The starting design was a nanobody modelled against a largely helical surface of PhoU, the phosphate-specific transport system accessory protein from Micrococcaceae.

Target sequence: MRKLFMAEMEAVGDDLVEMATLVNRAMKQARVALEAHDVGLAETVIAQDARIDYLQNALDERTIELLLLQNPVATDLRLLVAALRVSSSMERMGDLARHVAALVRLRHPGHVIPEPSRLEVAEMAELAVSVGEHLERLMTSYDLTEGRDIVKINNDIDILHSQIMNNVTENVWSLTAPQAQDLTLLTMRLERFGDHAVSISRKIAYLVTGEWEPPVIA

Starting nanobody: DVQLVESGGGLVQAGGSLGLSCAASGTIPGIWAVGWYRQAPGKQREMVATSYSGGSTEYADSAKGRFTISRDNAKNTVYLQMNSLKPEDTAVYYCNYAPIFPSRTRPDYWGQGTQVTVSS

All structures and binding outcomes here were predictions, with no experimental measurements behind them. Residues were numbered sequentially along each chain, not by an antibody scheme.

CDR3 made most of the interface. Its Phe101 sat among target Leu16, Leu79, Ala82, Ala83 and Tyr142, with binder Ile100 alongside, while binder Arg104 formed a salt bridge with target Asp14. From the other loops, Trp32 and Tyr52 rested on target Thr75, and Ser53 hydrogen-bonded to the backbone of target Leu207.

## Variant 1: position 30

Proline went in place of Gly30, a CDR1 residue that only grazed target Tyr142 and Val208. Predicted affinity after this edit was greatly reduced, and the starting design remained the baseline. No reliable pose emerged. Proline may have restricted the backbone where the loop needed glycine's freedom.

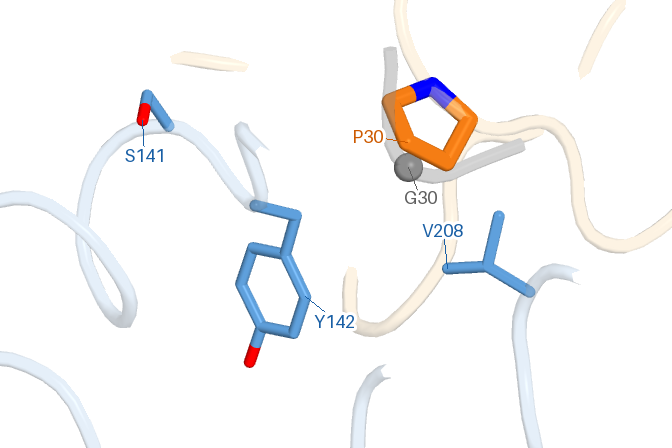
Proline (orange) in place of binder Gly30 (gray), with target Ser141, Tyr142 and Val208 in blue. In every panel, a dashed line is a polar contact in that particular model; the discussion ignores those that don't recur across predictions.

## Variant 2: position 100

Valine went in place of Ile100, which lay against target Tyr142, Leu207 and Val208. With this edit, the modelled complex seemed more tightly bound, and the variant became the baseline. Val100 kept Tyr142 and Leu207 but gave up Val208, whose backbone gained a hydrogen bond from binder Ser53. Trimming one carbon may have let the loops settle better while keeping the contact hydrophobic.

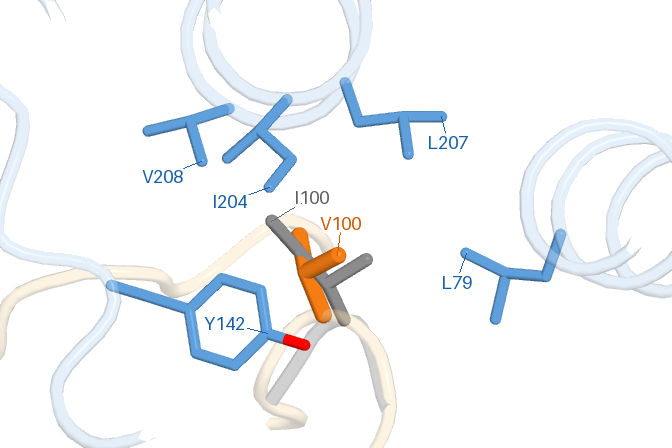
Valine in place of binder Ile100, with target Tyr142, Ile204, Leu207 and Val208.

## Variant 3: position 32

The edit was arginine in place of Trp32, whose ring touched target Thr75, Arg78, Leu79 and Leu207. Introduced into this binder, it was neutral for predicted binding and was not kept. Arg32 retained only Leu79. Elsewhere, binder Phe101 reached target Ile204, and binder Arg106 traded its contact with target Tyr142 for a hydrogen bond to the Ser141 backbone. These shifts may have offset the loss of the ring.

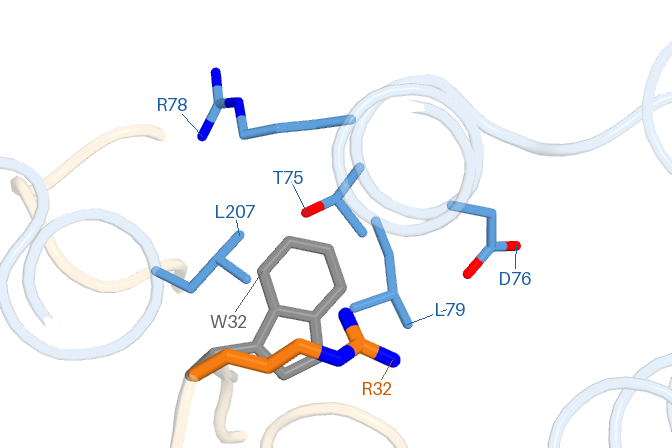
Arginine in place of binder Trp32, with target Thr75, Arg78, Leu79 and Leu207.

## Variant 4: positions 30 and 58

Aspartate in place of Gly30 came with proline in place of Glu58 in CDR2. The glycine had brushed target Tyr142 and Val208, and the glutamate target Val73 and Thr75. Against the baseline, the variant lost heavily on predicted affinity. It could not be placed with confidence. A charge near hydrophobic residues or a proline disturbing the backbone could have been responsible, but neither edit was tried alone.

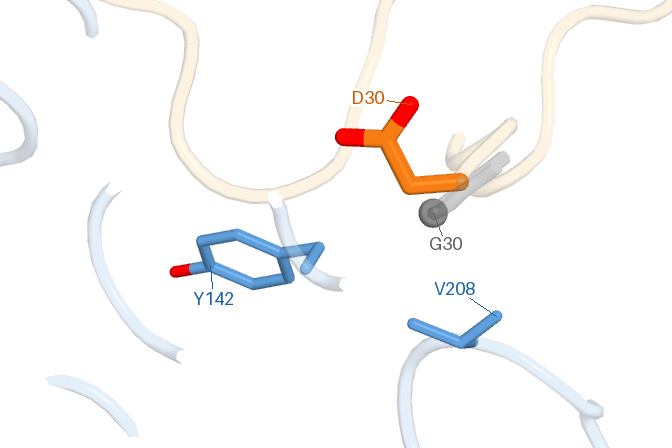
Aspartate in place of binder Gly30, with target Tyr142 and Val208.

## Variant 5: position 104

Tyrosine went in place of Arg104, which held target Asp14 through packing, a backbone hydrogen bond and a salt bridge. Computed affinity after the edit was reduced. Tyr104 preserved the packing and hydrogen bond, but a neutral ring could not form the salt bridge, the likeliest cause of the decline. Binder Ser53 also lost its bond to target Val208.

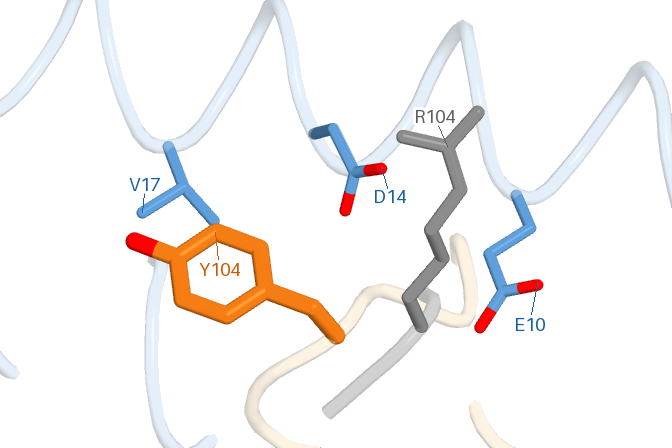
Tyrosine in place of binder Arg104, with target Glu10, Asp14 and Val17.

## Variant 6: positions 104 and 106

This variant combined tyrosine in place of Arg104, the partner of target Asp14, with glycine in place of Arg106, which leaned on target Tyr142. With both edits, the modelled complex seemed far more loosely bound. Its pose was uncertain. Since the tyrosine alone had cost less, the glycine probably added to the damage, perhaps by removing a contact and loosening CDR3.

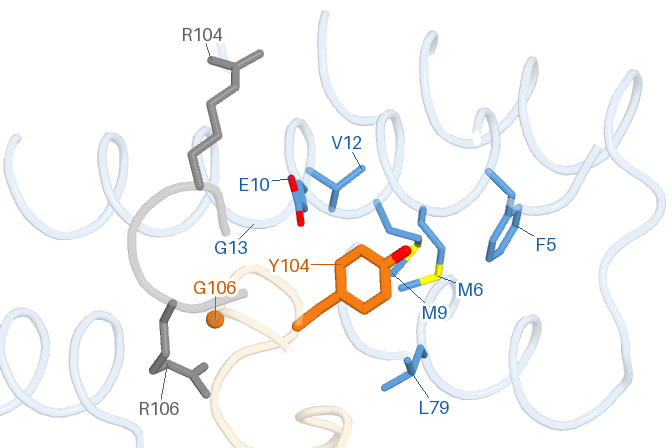
Tyrosine and glycine in place of binder Arg104 and Arg106, laid onto the earlier design's pose, with target Met6, Met9, Glu10 and Gly13.

## Variant 7: position 106

Phenylalanine went in place of Arg106, beside target Tyr142. Introduced into this binder, the edit was a setback for predicted binding. Phe106 still touched Tyr142, and binder Phe101 even gained a backbone hydrogen bond to that residue and a contact with target Ile204. The contacts did not explain the decline.

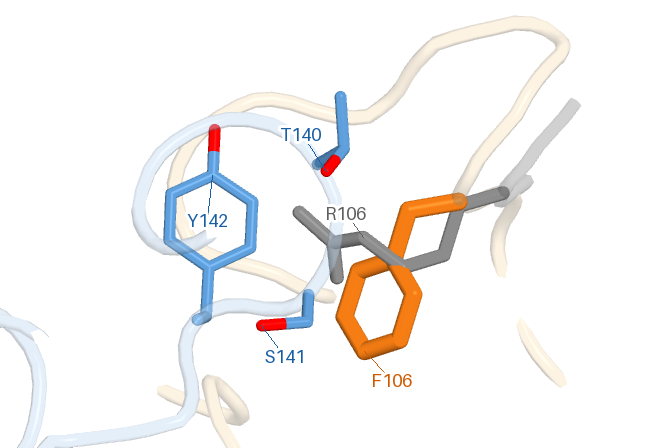
Phenylalanine in place of binder Arg106, with target Thr140, Ser141 and Tyr142.

## Variant 8: position 102

The edit was glycine in place of Pro102, a CDR3 residue resting on target Met9. Against the baseline, this variant lost on computed affinity. Gly102 only skimmed target Met9, Glu10, Gly13 and Asp14, although binder Phe101 picked up target Ile204. Glycine may have left the loop too flexible beside that phenylalanine, raising the cost of ordering it on the target.

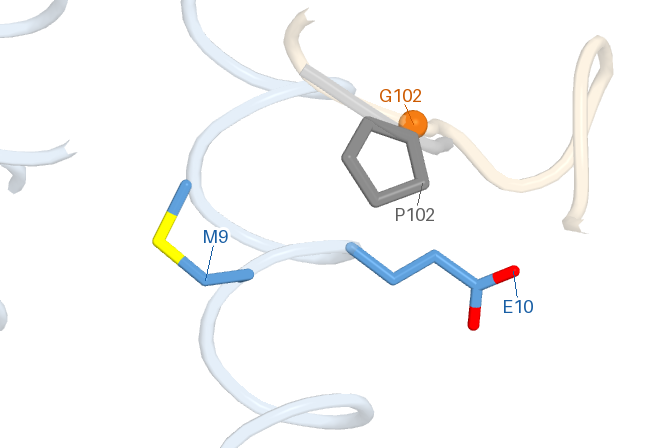
Glycine in place of binder Pro102, with target Met9 and Glu10.

## Variant 9: position 101

Tyrosine went in place of Phe101, then surrounded by target Leu16, Leu79, Ala82, Ala83, Val86 and Tyr142. Predicted affinity after this edit fell. Tyr101 hydrogen-bonded to the backbones of Leu79 and Ala83 and reached target Met9, Val12 and Leu207, but left Ala82 and Val86. Binder Ser53 lost its bond to target Val208, and binder Arg106 came off Tyr142. The new bonds probably did not repay the cost of burying a hydroxyl and rearranging the fit in a nonpolar pocket.

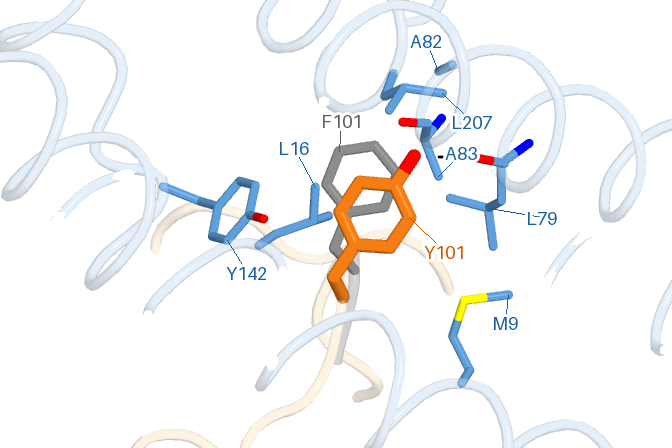
Tyrosine in place of binder Phe101, with target Leu16, Leu79, Ala82, Ala83 and Tyr142.

## Variant 10: position 108

Phenylalanine went in place of Asp108, a CDR3 residue that scarcely reached target Met6. With this edit, the modelled complex seemed about as tightly bound, so the baseline stood. Phe108 lay against target Met6 and Met9 and made a backbone hydrogen bond to Glu10, while binder Trp110 also met Met6. A ring generally suits methionines, and the contacts left the lack of benefit unexplained.

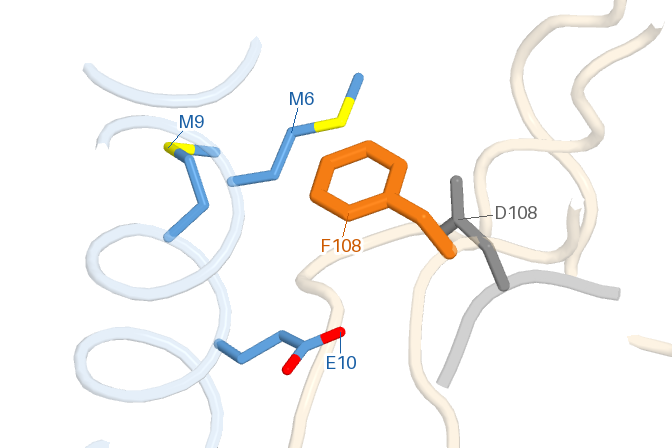
Phenylalanine in place of binder Asp108, with target Met6, Met9 and Glu10.

## Variant 11: position 53

The edit was leucine in place of Ser53, which hydrogen-bonded to the backbones of target Leu207 and Val208 and touched Thr209. Introduced into this binder, it was a large setback for predicted binding. No dependable pose was found. The end of a helix exposes backbone carbonyls that suit a small hydroxyl, and leucine probably crowded this one while offering no side-chain hydrogen bond.

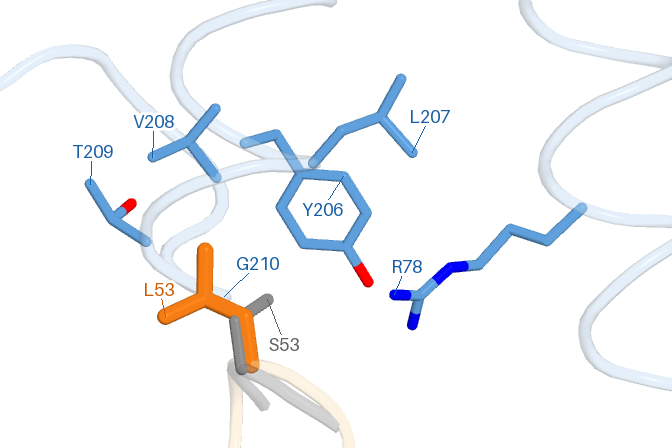
Leucine in place of binder Ser53, laid onto the earlier design's pose, with target Leu207, Val208 and Thr209.

## Variant 12: positions 32 and 101

Phenylalanine in place of Trp32 accompanied asparagine in place of Phe101. The tryptophan had covered target Thr75, Arg78, Leu79 and Leu207, and Phe101 had filled the hydrophobic pocket. Against the baseline, the variant lost by a wide margin on expected affinity. Its position on the target was unresolved. A small polar residue in the pocket seemed the likelier cause, since position 32 had tolerated arginine, but the edits were not separated.

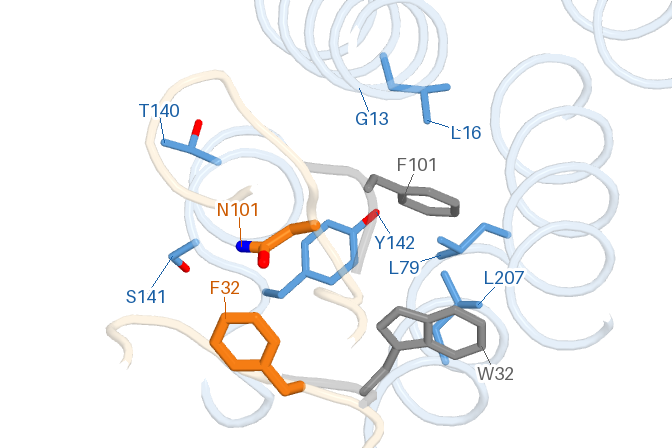
Asparagine in place of binder Phe101 and phenylalanine in place of Trp32, with target Leu16, Leu79, Tyr142 and Leu207.

## Variant 13: position 106

Serine went in place of Arg106, which lay on target Tyr142. Predicted affinity after the edit was essentially unchanged, and serine was not kept. Ser106 maintained the contact. Binder Pro29 met target Asp143, binder Gly30 formed a backbone-to-backbone hydrogen bond with Tyr142, and binder Phe101 reached target Ile204. Arginine's length and charge appeared dispensable here.

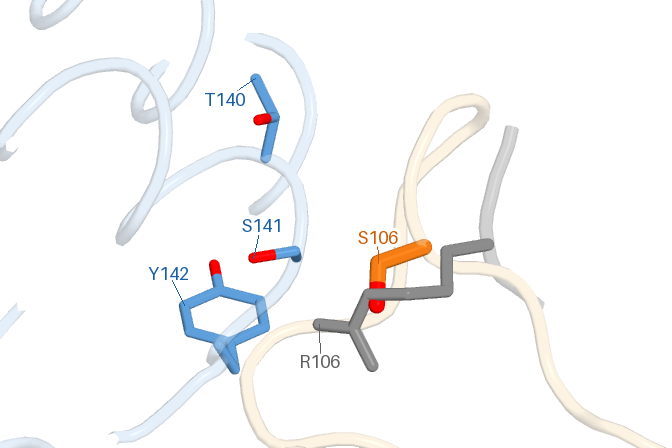
Serine in place of binder Arg106, with target Thr140, Ser141 and Tyr142.

## Variant 14: positions 58 and 106

Aspartate in place of Glu58 came with valine in place of Arg106. The glutamate had grazed target Val73 and Thr75, and the arginine had rested on target Tyr142. With these edits, the modelled complex seemed more tightly bound, and both joined Val100 in the baseline.

Asp58 made no lasting contact, whereas Val106 touched target Thr140 and Tyr142. Binder Gly30 gained hydrogen bonds between its backbone and those of target Ser141 and Tyr142, and the backbone of binder Phe101 bonded to Tyr142, although binder Ser53 released target Val208. A compact, branched valine plausibly helped the binder sit against this target loop, but its contribution was not isolated.

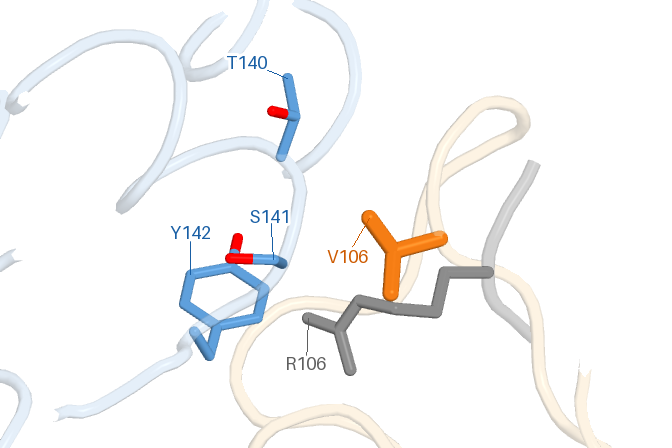
Valine in place of binder Arg106, with target Thr140, Ser141 and Tyr142.

## Variant 15: position 102

Serine went in place of Pro102, which by then only brushed target Met9, Glu10 and Gly13. Introduced into this binder, the edit was an improvement for predicted binding and was carried forward.

Ser102 touched the same residues just as lightly. Binder Pro29 met target Asp143, and binder Ser53 regained its bond to target Val208 and its contact with Thr209, while binder Gly30 lost its bond to target Ser141. The benefit therefore looked indirect. Serine may have relaxed the loop without making it as loose as glycine had, though the two were tried on different baselines.

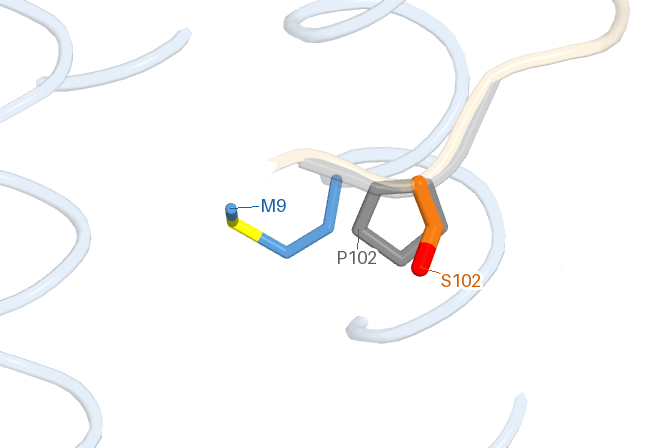
Serine in place of binder Pro102, with target Met9.

## Variant 16: position 30

The edit was leucine in place of Gly30, whose backbone bonded to that of target Tyr142. Against the baseline, this variant lost on predicted affinity. Leu30 kept the bond and added packing with target Tyr142, Leu144 and Val208. However, binder Pro29 moved from target Asp143 to Tyr142, and binder Ser53 lost its bond to Val208 and its contact with Thr209. The added bulk may have displaced neighbouring parts of the interface.

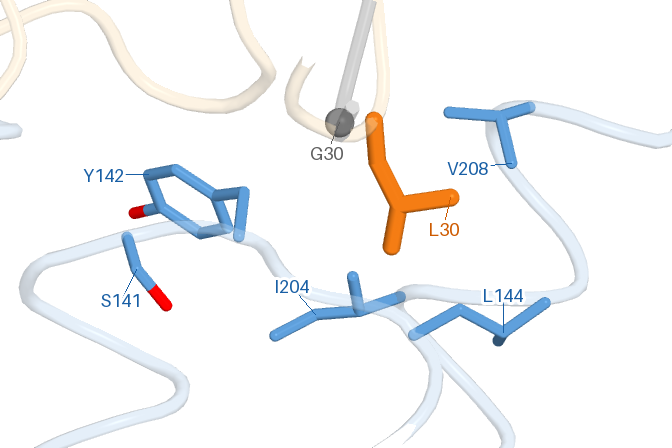
Leucine in place of binder Gly30, with target Tyr142, Leu144 and Val208.

## Variant 17: position 54

Leucine went in place of Gly54, a CDR2 residue in slight contact with target Thr209 and Gly210. With this edit, the modelled complex seemed about as tightly bound, and the baseline was retained. Leu54 reached target Tyr206, binder Ser56 hydrogen-bonded to target Thr75, and binder Pro99 met target Tyr142. Binder Ser53 lost its bond to target Val208 and its contact with Thr209, so gains and losses may have cancelled.

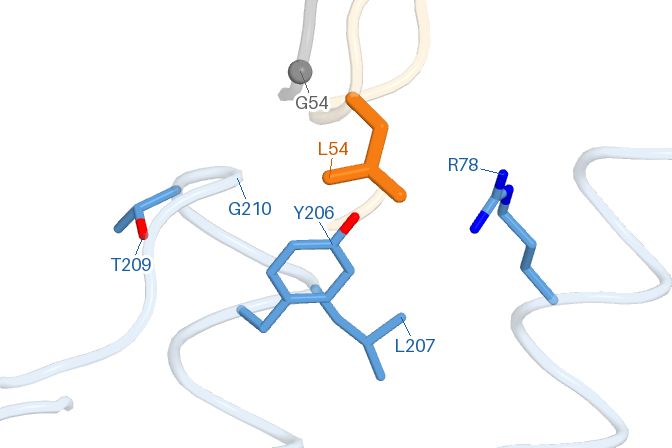
Leucine in place of binder Gly54, with target Tyr206, Thr209 and Gly210.

## The resulting design

The best design was variant 15, with aspartate in place of Glu58, valine in place of Ile100, serine in place of Pro102 and valine in place of Arg106. Its predicted binding was far better than that of the starting design, and its interface was modelled with confidence.

Final nanobody: DVQLVESGGGLVQAGGSLGLSCAASGTIPGIWAVGWYRQAPGKQREMVATSYSGGSTDYADSAKGRFTISRDNAKNTVYLQMNSLKPEDTAVYYCNYAPVFSSRTVPDYWGQGTQVTVSS

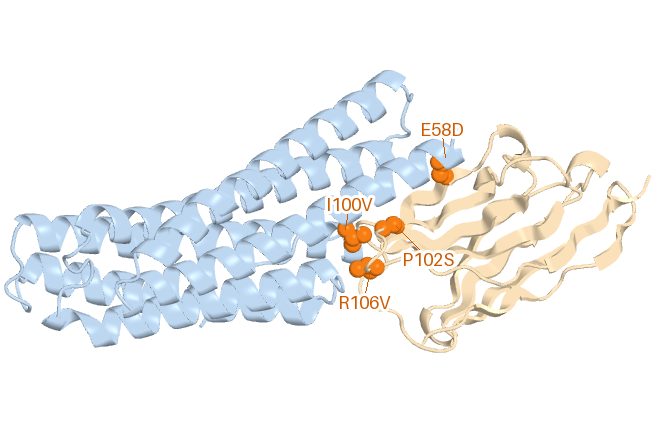
The whole final complex, with the target pale blue, the binder pale orange and the side chains that differ from the start as orange spheres.

Against this surface of PhoU, the predictions favored a binder built around Phe101 in the hydrophobic pocket by target Leu16 and Leu79, a positive Arg104 opposite target Asp14, and a small hydrogen-bonding Ser53 at the backbone of target Leu207 and Val208. Around target Tyr142 they favored compact binder residues: glycine at 30, valine at 100 and valine at 106, the last tried only alongside Asp58. At binder position 102 they preferred serine, probably for its effect on loop shape.

The predictions argued against polar groups at binder position 101, loss of the charge at 104, bulk at 30 or 53, phenylalanine at 106, and glycine at 102 and probably 106. Extra hydrophobic contacts from positions 54 and 108 brought no predicted gain, so refining the fit of the existing interface appeared more useful than enlarging it.